# An antibody Fv against a Bacillus RNase A-like domain

The target, an RNase A-like domain-containing protein from Bacillus: VPGGGLGAHEARGGHLLERHVGKTDEELLQRLESDTRITGASTFTDRATAENIANNVLNNPRNQELIQNWLNNSRNNRPLALPYSGNEIIGRGIQRGSTTIEEMTNAKIILKKDANGKFILTGYPN

The starting Fv, heavy and light variable domains: VH: EVQLLESGGGVVQPGGSLRLSCAASGFTSKNSNENWVRQAPGRGLEWVSAITSIGGSTYYADSVKGRFTISRDNSKNTLYLQMNSLRAEDTAVYYCAKYKAFDLGYEDVLAIAYWGQGTLVTVSS VL: DIVMTQSPLSLPVTPGEPASISCRSSQSLLALLGYDDVDWYLQKPGQSPQLLIYLNDYRASGVPDRFSGSGSGTDFTLKISRVEAEDVGVYYCMQGFRNPYTFGQGTRLEIK

Here is the predicted structure of the unmutated complex.
């Protein structure tokens, strides 16, 4: 994963590993109860899966162009969302209002920028 | 189109009971936590109670705990507030309120954006 | 409970001039995704509340760009760059960070 791996991004203030890797069904439900702003809670199956998805997203040439444009826009300090679409199960989650944990094949990787460049703020299957 | 309609308000003596209803249309039953918010005449807004759509967890303001019970009938898409042991300070317009999803560009977030017209509860001897 | 304190409670304004409403929370509202968990509502005379600003600085759909939110942590501000007659009403901040959700006392904006 570019930028020194998911651990390096986490050290900069990201929370992909903390929130979205290897979570139990009970932890997903608890997160929905405690955070009224989120529309769902999800987890990558394991760290290896999360690293593979982040690596795929960040090395995609179209995404690299989007990232460069976003970095060059000094007036846009909002996070950048980069989608992943796949055919294999990479995690699971639950949407608010549902009683069913669902298997997931898609994901998002969310970047944040600061004076020191960019880092992975978060990412999750969806 | 999302619509919320409260009913069941009225005049009741102290110590009495009322049951408020909020009928929702244009929603799916799966989408959001639901709230009661009240406003005493000439006063500010006060959150009263909420119920989650998952597990049916309930939350109450301290001023109503033990006297009010929030519930939901998902088959009728209707939210209820059972109010017991009513006091003069419970006199207010009662609103039901629901979350709307907003697209931040990088994820969806919820904020309370759907409100009914309110139903007046008057507790008077 | 998180206490939300608004000032001023009454705000007479000349049309065309700016207005600013302060809201202070008894504890930080900064969520882990870096947003402050405060929403702003307007209640026009005889109407239900309407959402103006969510998560401190995001305008709800249909809200004019003369409305903006700012601040962080415990100190938040709603600004109206040029007050119009239709802006009359009571403004509330609300924290959505922790149950029980709480509102500020309200700020009544009036045309003088």
């Amino acid at each position: 994963v570019p930028g020194g791996g998911l651990g390096a991004h986490e050290a900069r203030g990201g929370h992909l590993l903390e929130r979205h890797v290897g979570k139990t069904d009970e932890e997903l439900l608890q997160r929905l109860e405690s955070d009224t702003r989120i529309t769902g809670a999800s987890t990558f199956t394991d760290r290896a899966t999360a690293e593979n998805i982040a690596n795929n997203v960040l090395n995609n040439p179209r995404n690299q162009e989007l990232i460069q444009n976003w970095l060059n826009n000094s007036r846009n300090n909002r996070p950048l969302a980069l989608p992943y679409s796949g055919n294999e199960i990479i995690g699971r989650g639950i949407q608010r209002g549902s009683t069913t944990i669902e298997e997931m094949t898609n994901a998002k990787i969310i970047l944040k920028k600061d004076a020191n460049g960019k880092f992975i703020l978060t990412g999750y299957p969806n | 189109e999302v619509q919320l309609l409260e009913s069941g308000g009225g005049v009741v003596q102290p110590g009495g009971s009322l049951r408020l209803s909020c009928a929702a249309s244009g929603f799916t039953s799966k989408n959001s936590n639901e709230n009661w918010v009240r406003q005493a005449p000439g006063r500010g807004l006060e959150w009263v109670s909420a119920i989650t759509s998952i597990g049916g967890s309930t939350y109450y303001a301290d001023s109503v705990k033990g006297r009010f019970t929030i519930s939901r009938d998902n088959s009728k898409n209707t939210l209820y507030l059972q109010m017991n042991s009513l006091r003069a300070e419970d006199t207010a317009v009662y609103y039901c309120a629901k979350y709307k999803a907003f697209d931040l560009g990088y994820e969806d977030v919820l904020a309370i954006a759907y409100w009914g017209q309110g139903t007046l509860v008057t507790v008077s001897s | 409970d998180i206490v939300m304190t608004q000032s001023p409670l009454s705000l007479p304004v000349t049309p065309g001039e700016p207005a600013s409403i302060s809201c202070r929370s008894s504890q930080s509202l900064l969520a882990l995704l870096g947003y402050d968990d405060v929403d702003w509502y307007l209640q026009k005379p005889g109407q239900s509340p309407q959402l103006l600003i969510y998560l401190n600085d995001y305008r709800a759909s249909g809200v004019p760009d003369r409305f903006s939110g700012s601040g962080s942590g415990t100190d938040f501000t709603l600004k109206i760059s040029r007050v119009e007659a239709e802006d009359v009403g009571v403004y509330y901040c609300m924290q959505g960070f922790r149950n029980p959700y709480t509102f500020g006392q309200g700020t009544r904006l009036e045309i003088k």

The site combines a loop running from Thr36 to Thr39, helical residues including Arg19 and Glu33, and a patch of strands and loops around Pro79 and Ile110. Initially, heavy Leu110 and several light-chain residues surround target Arg37, while CDR-H2 hydrogen-bonds to target Glu33.

Binder residues are labelled heavy or light, all others belong to the target, and numbering is sequential along each chain. All structures and changes in binding described here are predictions, not measurements. Each variant is built on and compared with the incumbent, the best design so far.

## The helices facing CDR-L1 and CDR-H2

Heavy N31Q + light L32D is predicted to be neutral. Heavy Asn31 only grazes Arg96 and Gly97, and glutamine brushes Arg96 alone. Light Asp32 keeps the leucine's packing against Arg19, adding a salt bridge to it and a backbone hydrogen bond to His15. The cost of stripping water from the charges may offset these gains. The starting design remains the incumbent.

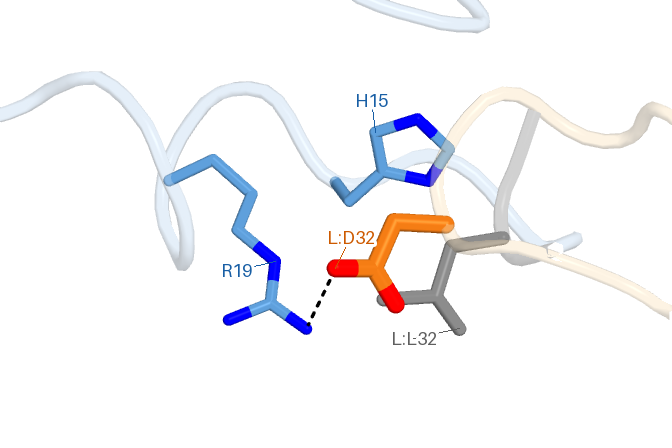
Light L32D beside target His15 and Arg19, with the old side chain gray, the new one orange and target residues blue. These views use one predicted model apiece and draw its polar contacts as dashes; some don't hold up in repeat predictions, and the text doesn't count them.

Heavy G55R + light V38L is predicted to be strongly beneficial and becomes the incumbent. Heavy Gly55, in CDR-H2, has no steady contact. Arginine there forms a salt bridge with Glu26, hydrogen-bonds to Gln30, and meets Glu33 through packing and a backbone hydrogen bond. Heavy Ser53 also gains a hydrogen bond to Arg96, while light Tyr35 loses its packing on Arg37. Light position 38 has no steady contact before or after, so a long cation reaching an acidic helix is the likelier explanation, although the pair is not separated.

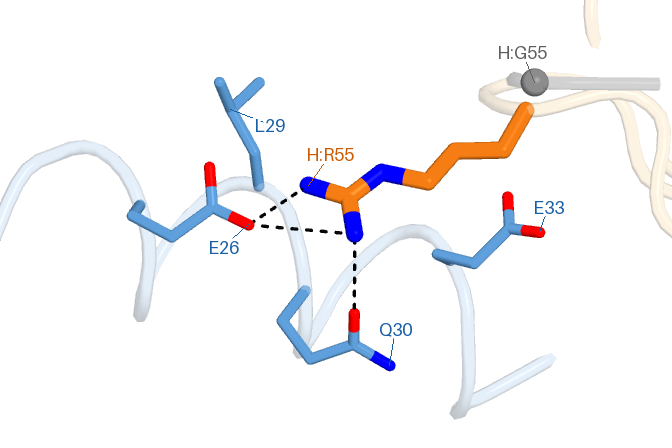
Heavy G55R with target Glu26, Leu29, Gln30 and Glu33, the old binder superposed on the new pose.

## The strand patch and the CDR-L3 edge

Heavy Y106L is predicted to be strongly deleterious. The CDR-H3 tyrosine lies against Pro79 and Ile110, with a backbone hydrogen bond to Tyr124. Leucine instead touches Ala81 and makes a backbone hydrogen bond to Lys108, while light Asp57 gains one to Arg78. A broad aromatic ring seems to cover this nonpolar patch in a way the shorter, branched side chain cannot.

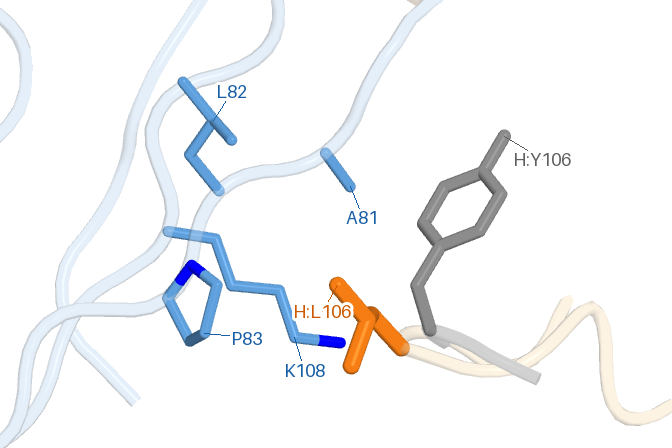
Heavy Y106L near target Ala81, Pro83 and Lys108, the old binder superposed on the new pose.

For light Y101K the prediction is beneficial, and the lysine is carried forward. In the incumbent, this CDR-L3 tyrosine only skims Thr36, and lysine has no lasting contact at all. The contacts do not explain the gain.

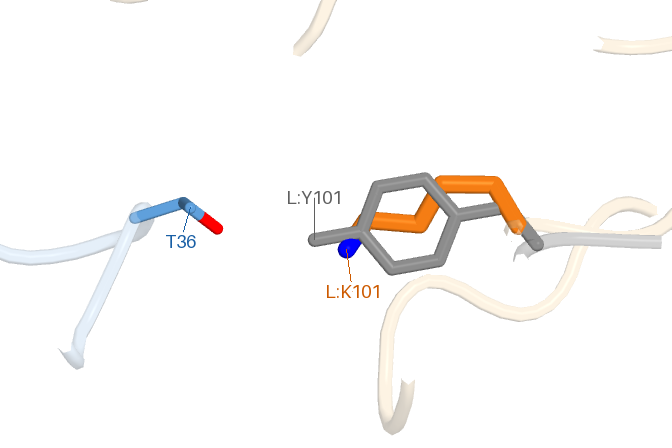
Light Y101K beside target Thr36.

## Around the Arg37 loop

Heavy L110P is predicted to be strongly deleterious. Heavy Leu110 ties its main chain to Arg37 with hydrogen bonds and packs against Arg37, Thr39 and Arg96. With proline, no reliable bound arrangement emerges, so new contacts cannot be assigned. Proline lacks an amide hydrogen and restricts the backbone, either of which could disrupt this pairing.

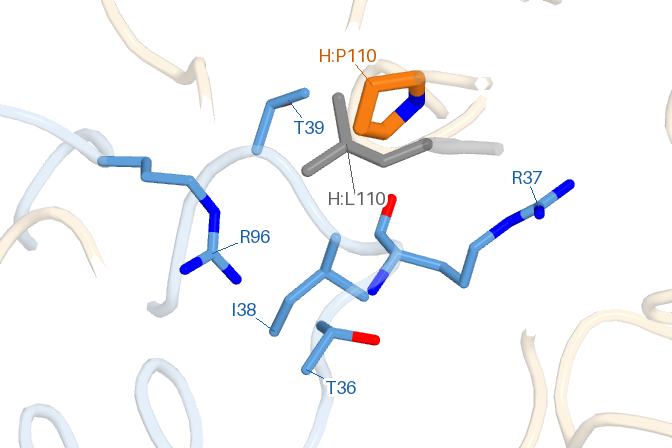
Heavy L110P with target residues Thr36 to Thr39 and Arg96.

Light L33Y + D37E, both in CDR-L1, is predicted to be deleterious. Light Tyr33 keeps the leucine's contact with Arg19 and also reaches Asp35. Light Glu37 preserves the salt bridge to Arg37 and adds packing. Elsewhere, light Leu32 leaves Arg19 and heavy Arg55 loses its hydrogen bond to Gln30. The larger side chains may displace their neighbours, but neither can be blamed individually.

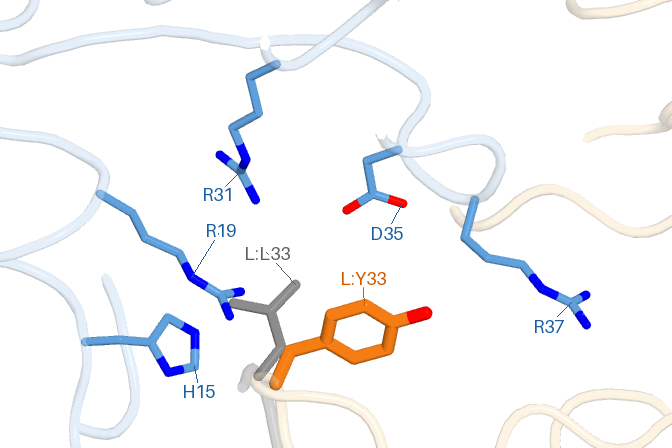
Light L33Y among target His15, Arg19, Asp35 and Arg37.

The prediction for heavy I54Y + L110W is strongly deleterious. Heavy Ile54 packs against Leu32 and Glu33, and heavy Leu110 against the Arg37 loop. With both enlarged to aromatics, the model cannot place the Fv with confidence. Crowding is plausible at either position.

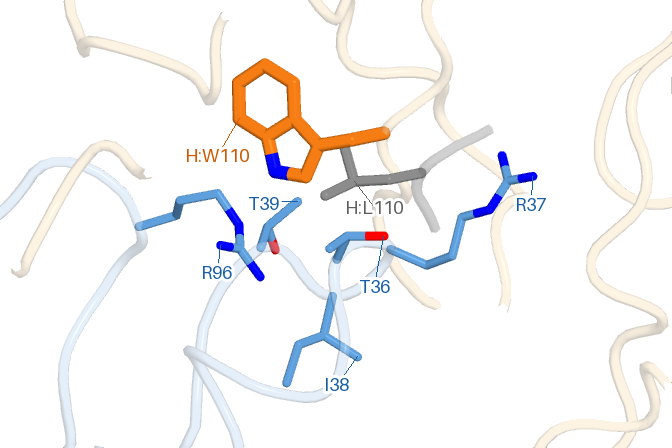
Heavy L110W with target residues Thr36 to Thr39 and Arg96.

Heavy Y99D is predicted to be deleterious. This CDR-H3 tyrosine rests on Thr36, which the short aspartate hardly reaches. Heavy Asn33 and heavy Ile54 gain contacts with Arg96, and the bond from heavy Arg55 to Gln30 disappears. A negative charge near this basic loop apparently cannot replace the ring's packing.

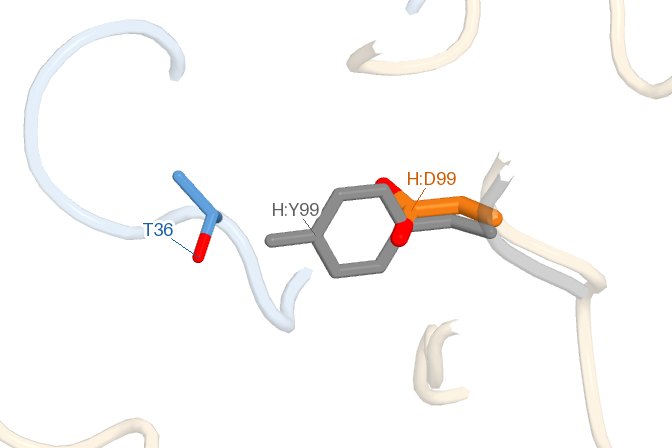
Heavy Y99D beside target Thr36.

## Contacts of CDR-H2 and CDR-L2

Heavy R55H + light Y58Q is predicted to be deleterious as well. Histidine retains the contacts with Glu33 but, being shorter and mostly uncharged, loses those with Glu26 and Gln30. In CDR-L2, glutamine gives up the tyrosine's packing against Arg78. Either loss could account for the result.

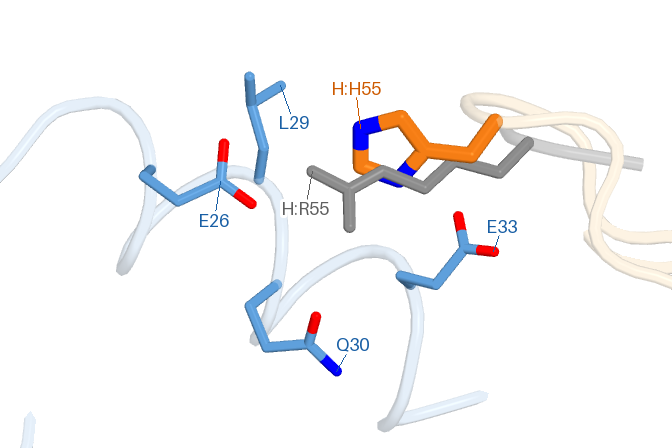
Heavy R55H with target Glu26, Leu29, Gln30 and Glu33.

A strongly deleterious effect is predicted for heavy G105A + light L55T. Heavy Gly105 lightly touches Ala81, whereas alanine has no steady contact. Light Leu55 packs against Arg37, and threonine barely does. New contacts from heavy Tyr106 to Lys108, heavy Glu107 to Tyr124 and light Leu32 to His15 do not compensate. Thinner packing around Arg37 may be responsible, as may a CDR-H3 shape that depends on glycine's flexibility.

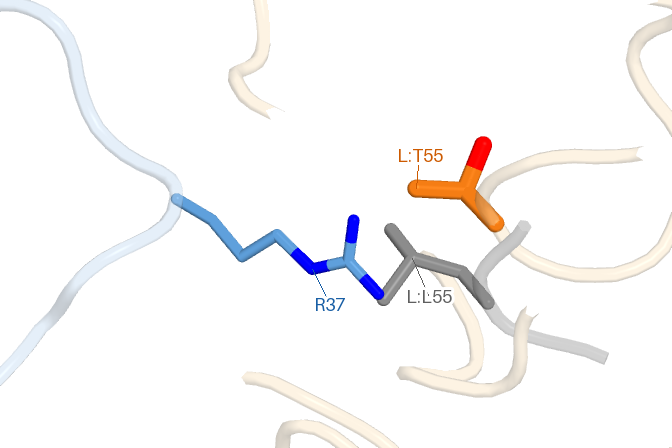
Light L55T beside target Arg37.

## CDR-H3 against Thr36 and Arg37

Heavy Y99R is predicted to be deleterious. Arginine gives up the packing on Thr36 and brings a positive charge close to Arg37, and heavy Arg55 again loses Gln30. Repulsion may contribute, but since aspartate also fares poorly, the missing ring is the simpler common explanation.

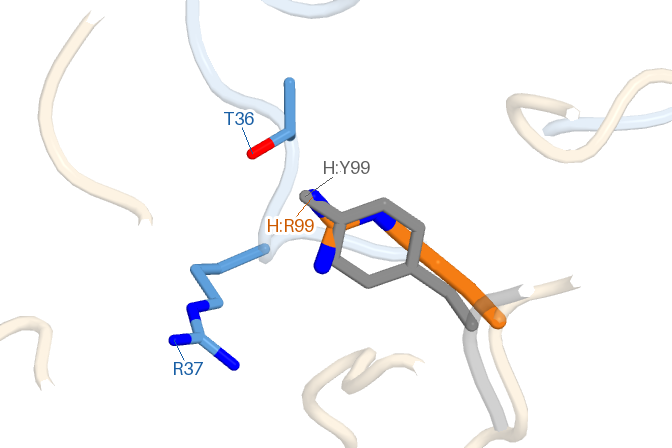
Heavy Y99R near target Thr36 and Arg37.

For heavy L110T, the predicted effect is deleterious. Threonine preserves the backbone hydrogen bonds with Arg37 and adds a bond to the main chain of Thr36, but loses the packing against Arg37, Thr39 and Arg96. Heavy Ile54 gains a backbone hydrogen bond to Glu33, and light Leu32 touches His15. This single substitution suggests that leucine's nonpolar bulk matters in addition to its backbone.

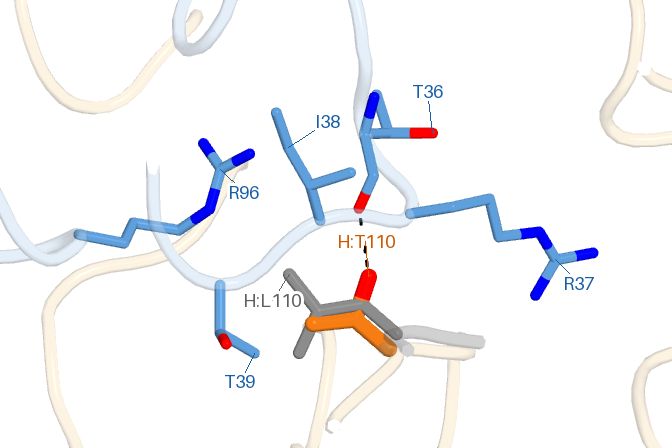
Heavy L110T with target residues Thr36 to Thr39 and Arg96.

## CDR-L1 and the helix under CDR-H2

Light L38Q is predicted to be neutral and is not kept. Both side chains make only glancing contact with Arg37, though light Leu32 loses its packing on Arg19. This tolerance supports the inference that heavy Arg55 supplies most of the gain in their earlier pairing.

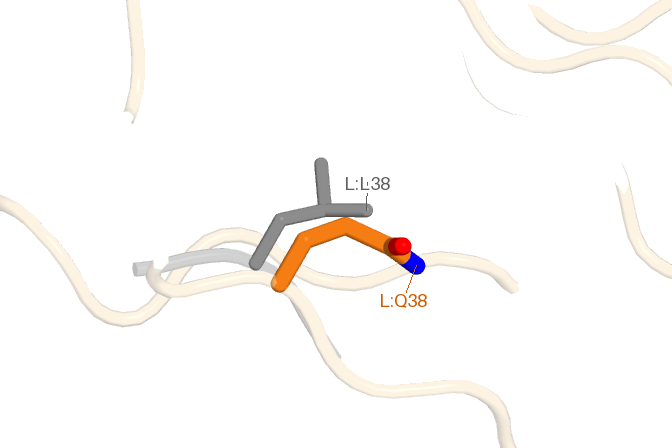
Light L38Q, with no target residue near enough to be drawn.

The prediction is also neutral for light Y35F, leaving the incumbent in place. In the current incumbent, light Tyr35 again lies against Arg37, whereas phenylalanine makes no steady contact. Neither the hydroxyl nor this packing appears to contribute much.

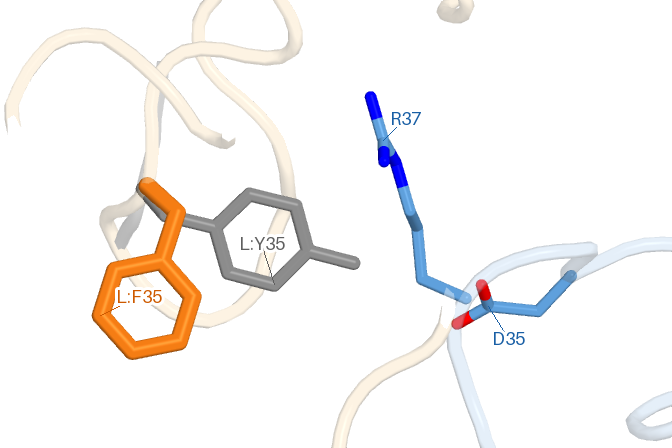
Light Y35F near target Asp35 and Arg37.

Heavy I54T + light D37S is predicted to be beneficial, and both substitutions are kept. Threonine still packs against Leu32 but no longer against Glu33, and serine exchanges the salt bridge to Arg37 for a hydrogen bond. Heavy Asn33 gains a hydrogen bond to Arg96, light Leu32 packs on His15, and light Leu33 on Thr122. Smaller residues may let the loops settle more closely, though their separate effects are unknown. The bond from heavy Arg55 to Gln30 is lost here too, so it is probably dispensable.

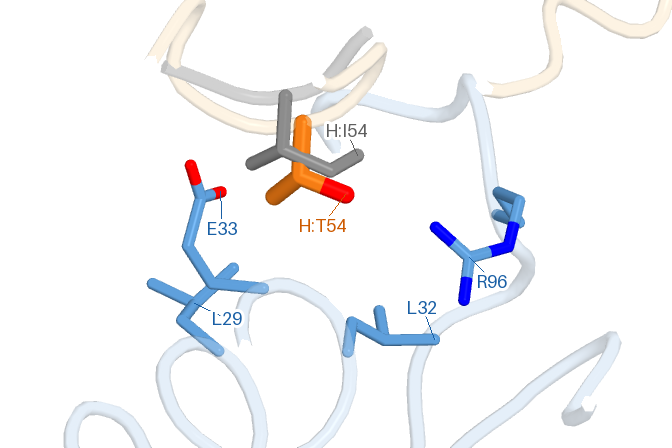
Heavy I54T with target Leu29, Leu32, Glu33 and Arg96.

## The assembled interface

The best design carries heavy I54T + G55R and light D37S + V38L + Y101K. It is predicted to bind far better than the starting Fv, with a confidently modelled interface.

Its sequence: VH: EVQLLESGGGVVQPGGSLRLSCAASGFTSKNSNENWVRQAPGRGLEWVSAITSTRGSTYYADSVKGRFTISRDNSKNTLYLQMNSLRAEDTAVYYCAKYKAFDLGYEDVLAIAYWGQGTLVTVSS VL: DIVMTQSPLSLPVTPGEPASISCRSSQSLLALLGYDSLDWYLQKPGQSPQLLIYLNDYRASGVPDRFSGSGSGTDFTLKISRVEAEDVGVYYCMQGFRNPKTFGQGTRLEIK

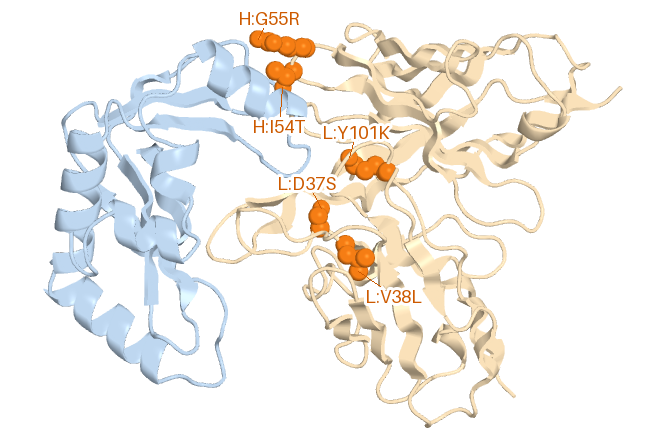
The final complex, with the target pale blue, the binder pale orange and side chains that differ from the start as orange spheres.

The predictions favor a binder that encloses target Arg37. Heavy position 110 needs a free backbone and a medium-sized nonpolar side chain such as leucine. Light Leu55 supplies packing and light Asp39 a salt bridge, while a small hydrogen-bonding residue suffices at light 37. Tyrosines are preferred at heavy 99, against target Thr36, and heavy 106, over target Pro79 and Ile110. At the helix, the favored arrangement is a long cation at heavy 55 reaching target Glu26, with the hydroxyls of heavy Thr52 and Ser57 engaging target Glu33. Light 35 and 38 tolerate the changes tried, and light 101 prefers lysine to tyrosine for reasons that remain unclear.

The predictions argue against proline or threonine at heavy 110, either charge at heavy 99, and leucine at heavy 106. On the evidence of paired substitutions only, they also discourage aromatics at heavy 54 and 110, enlarging light 33 and 37, and replacing heavy Gly105, light Leu55 or light Tyr58. An added salt bridge or hydrogen bond is no assurance of a predicted gain, especially when it costs existing packing.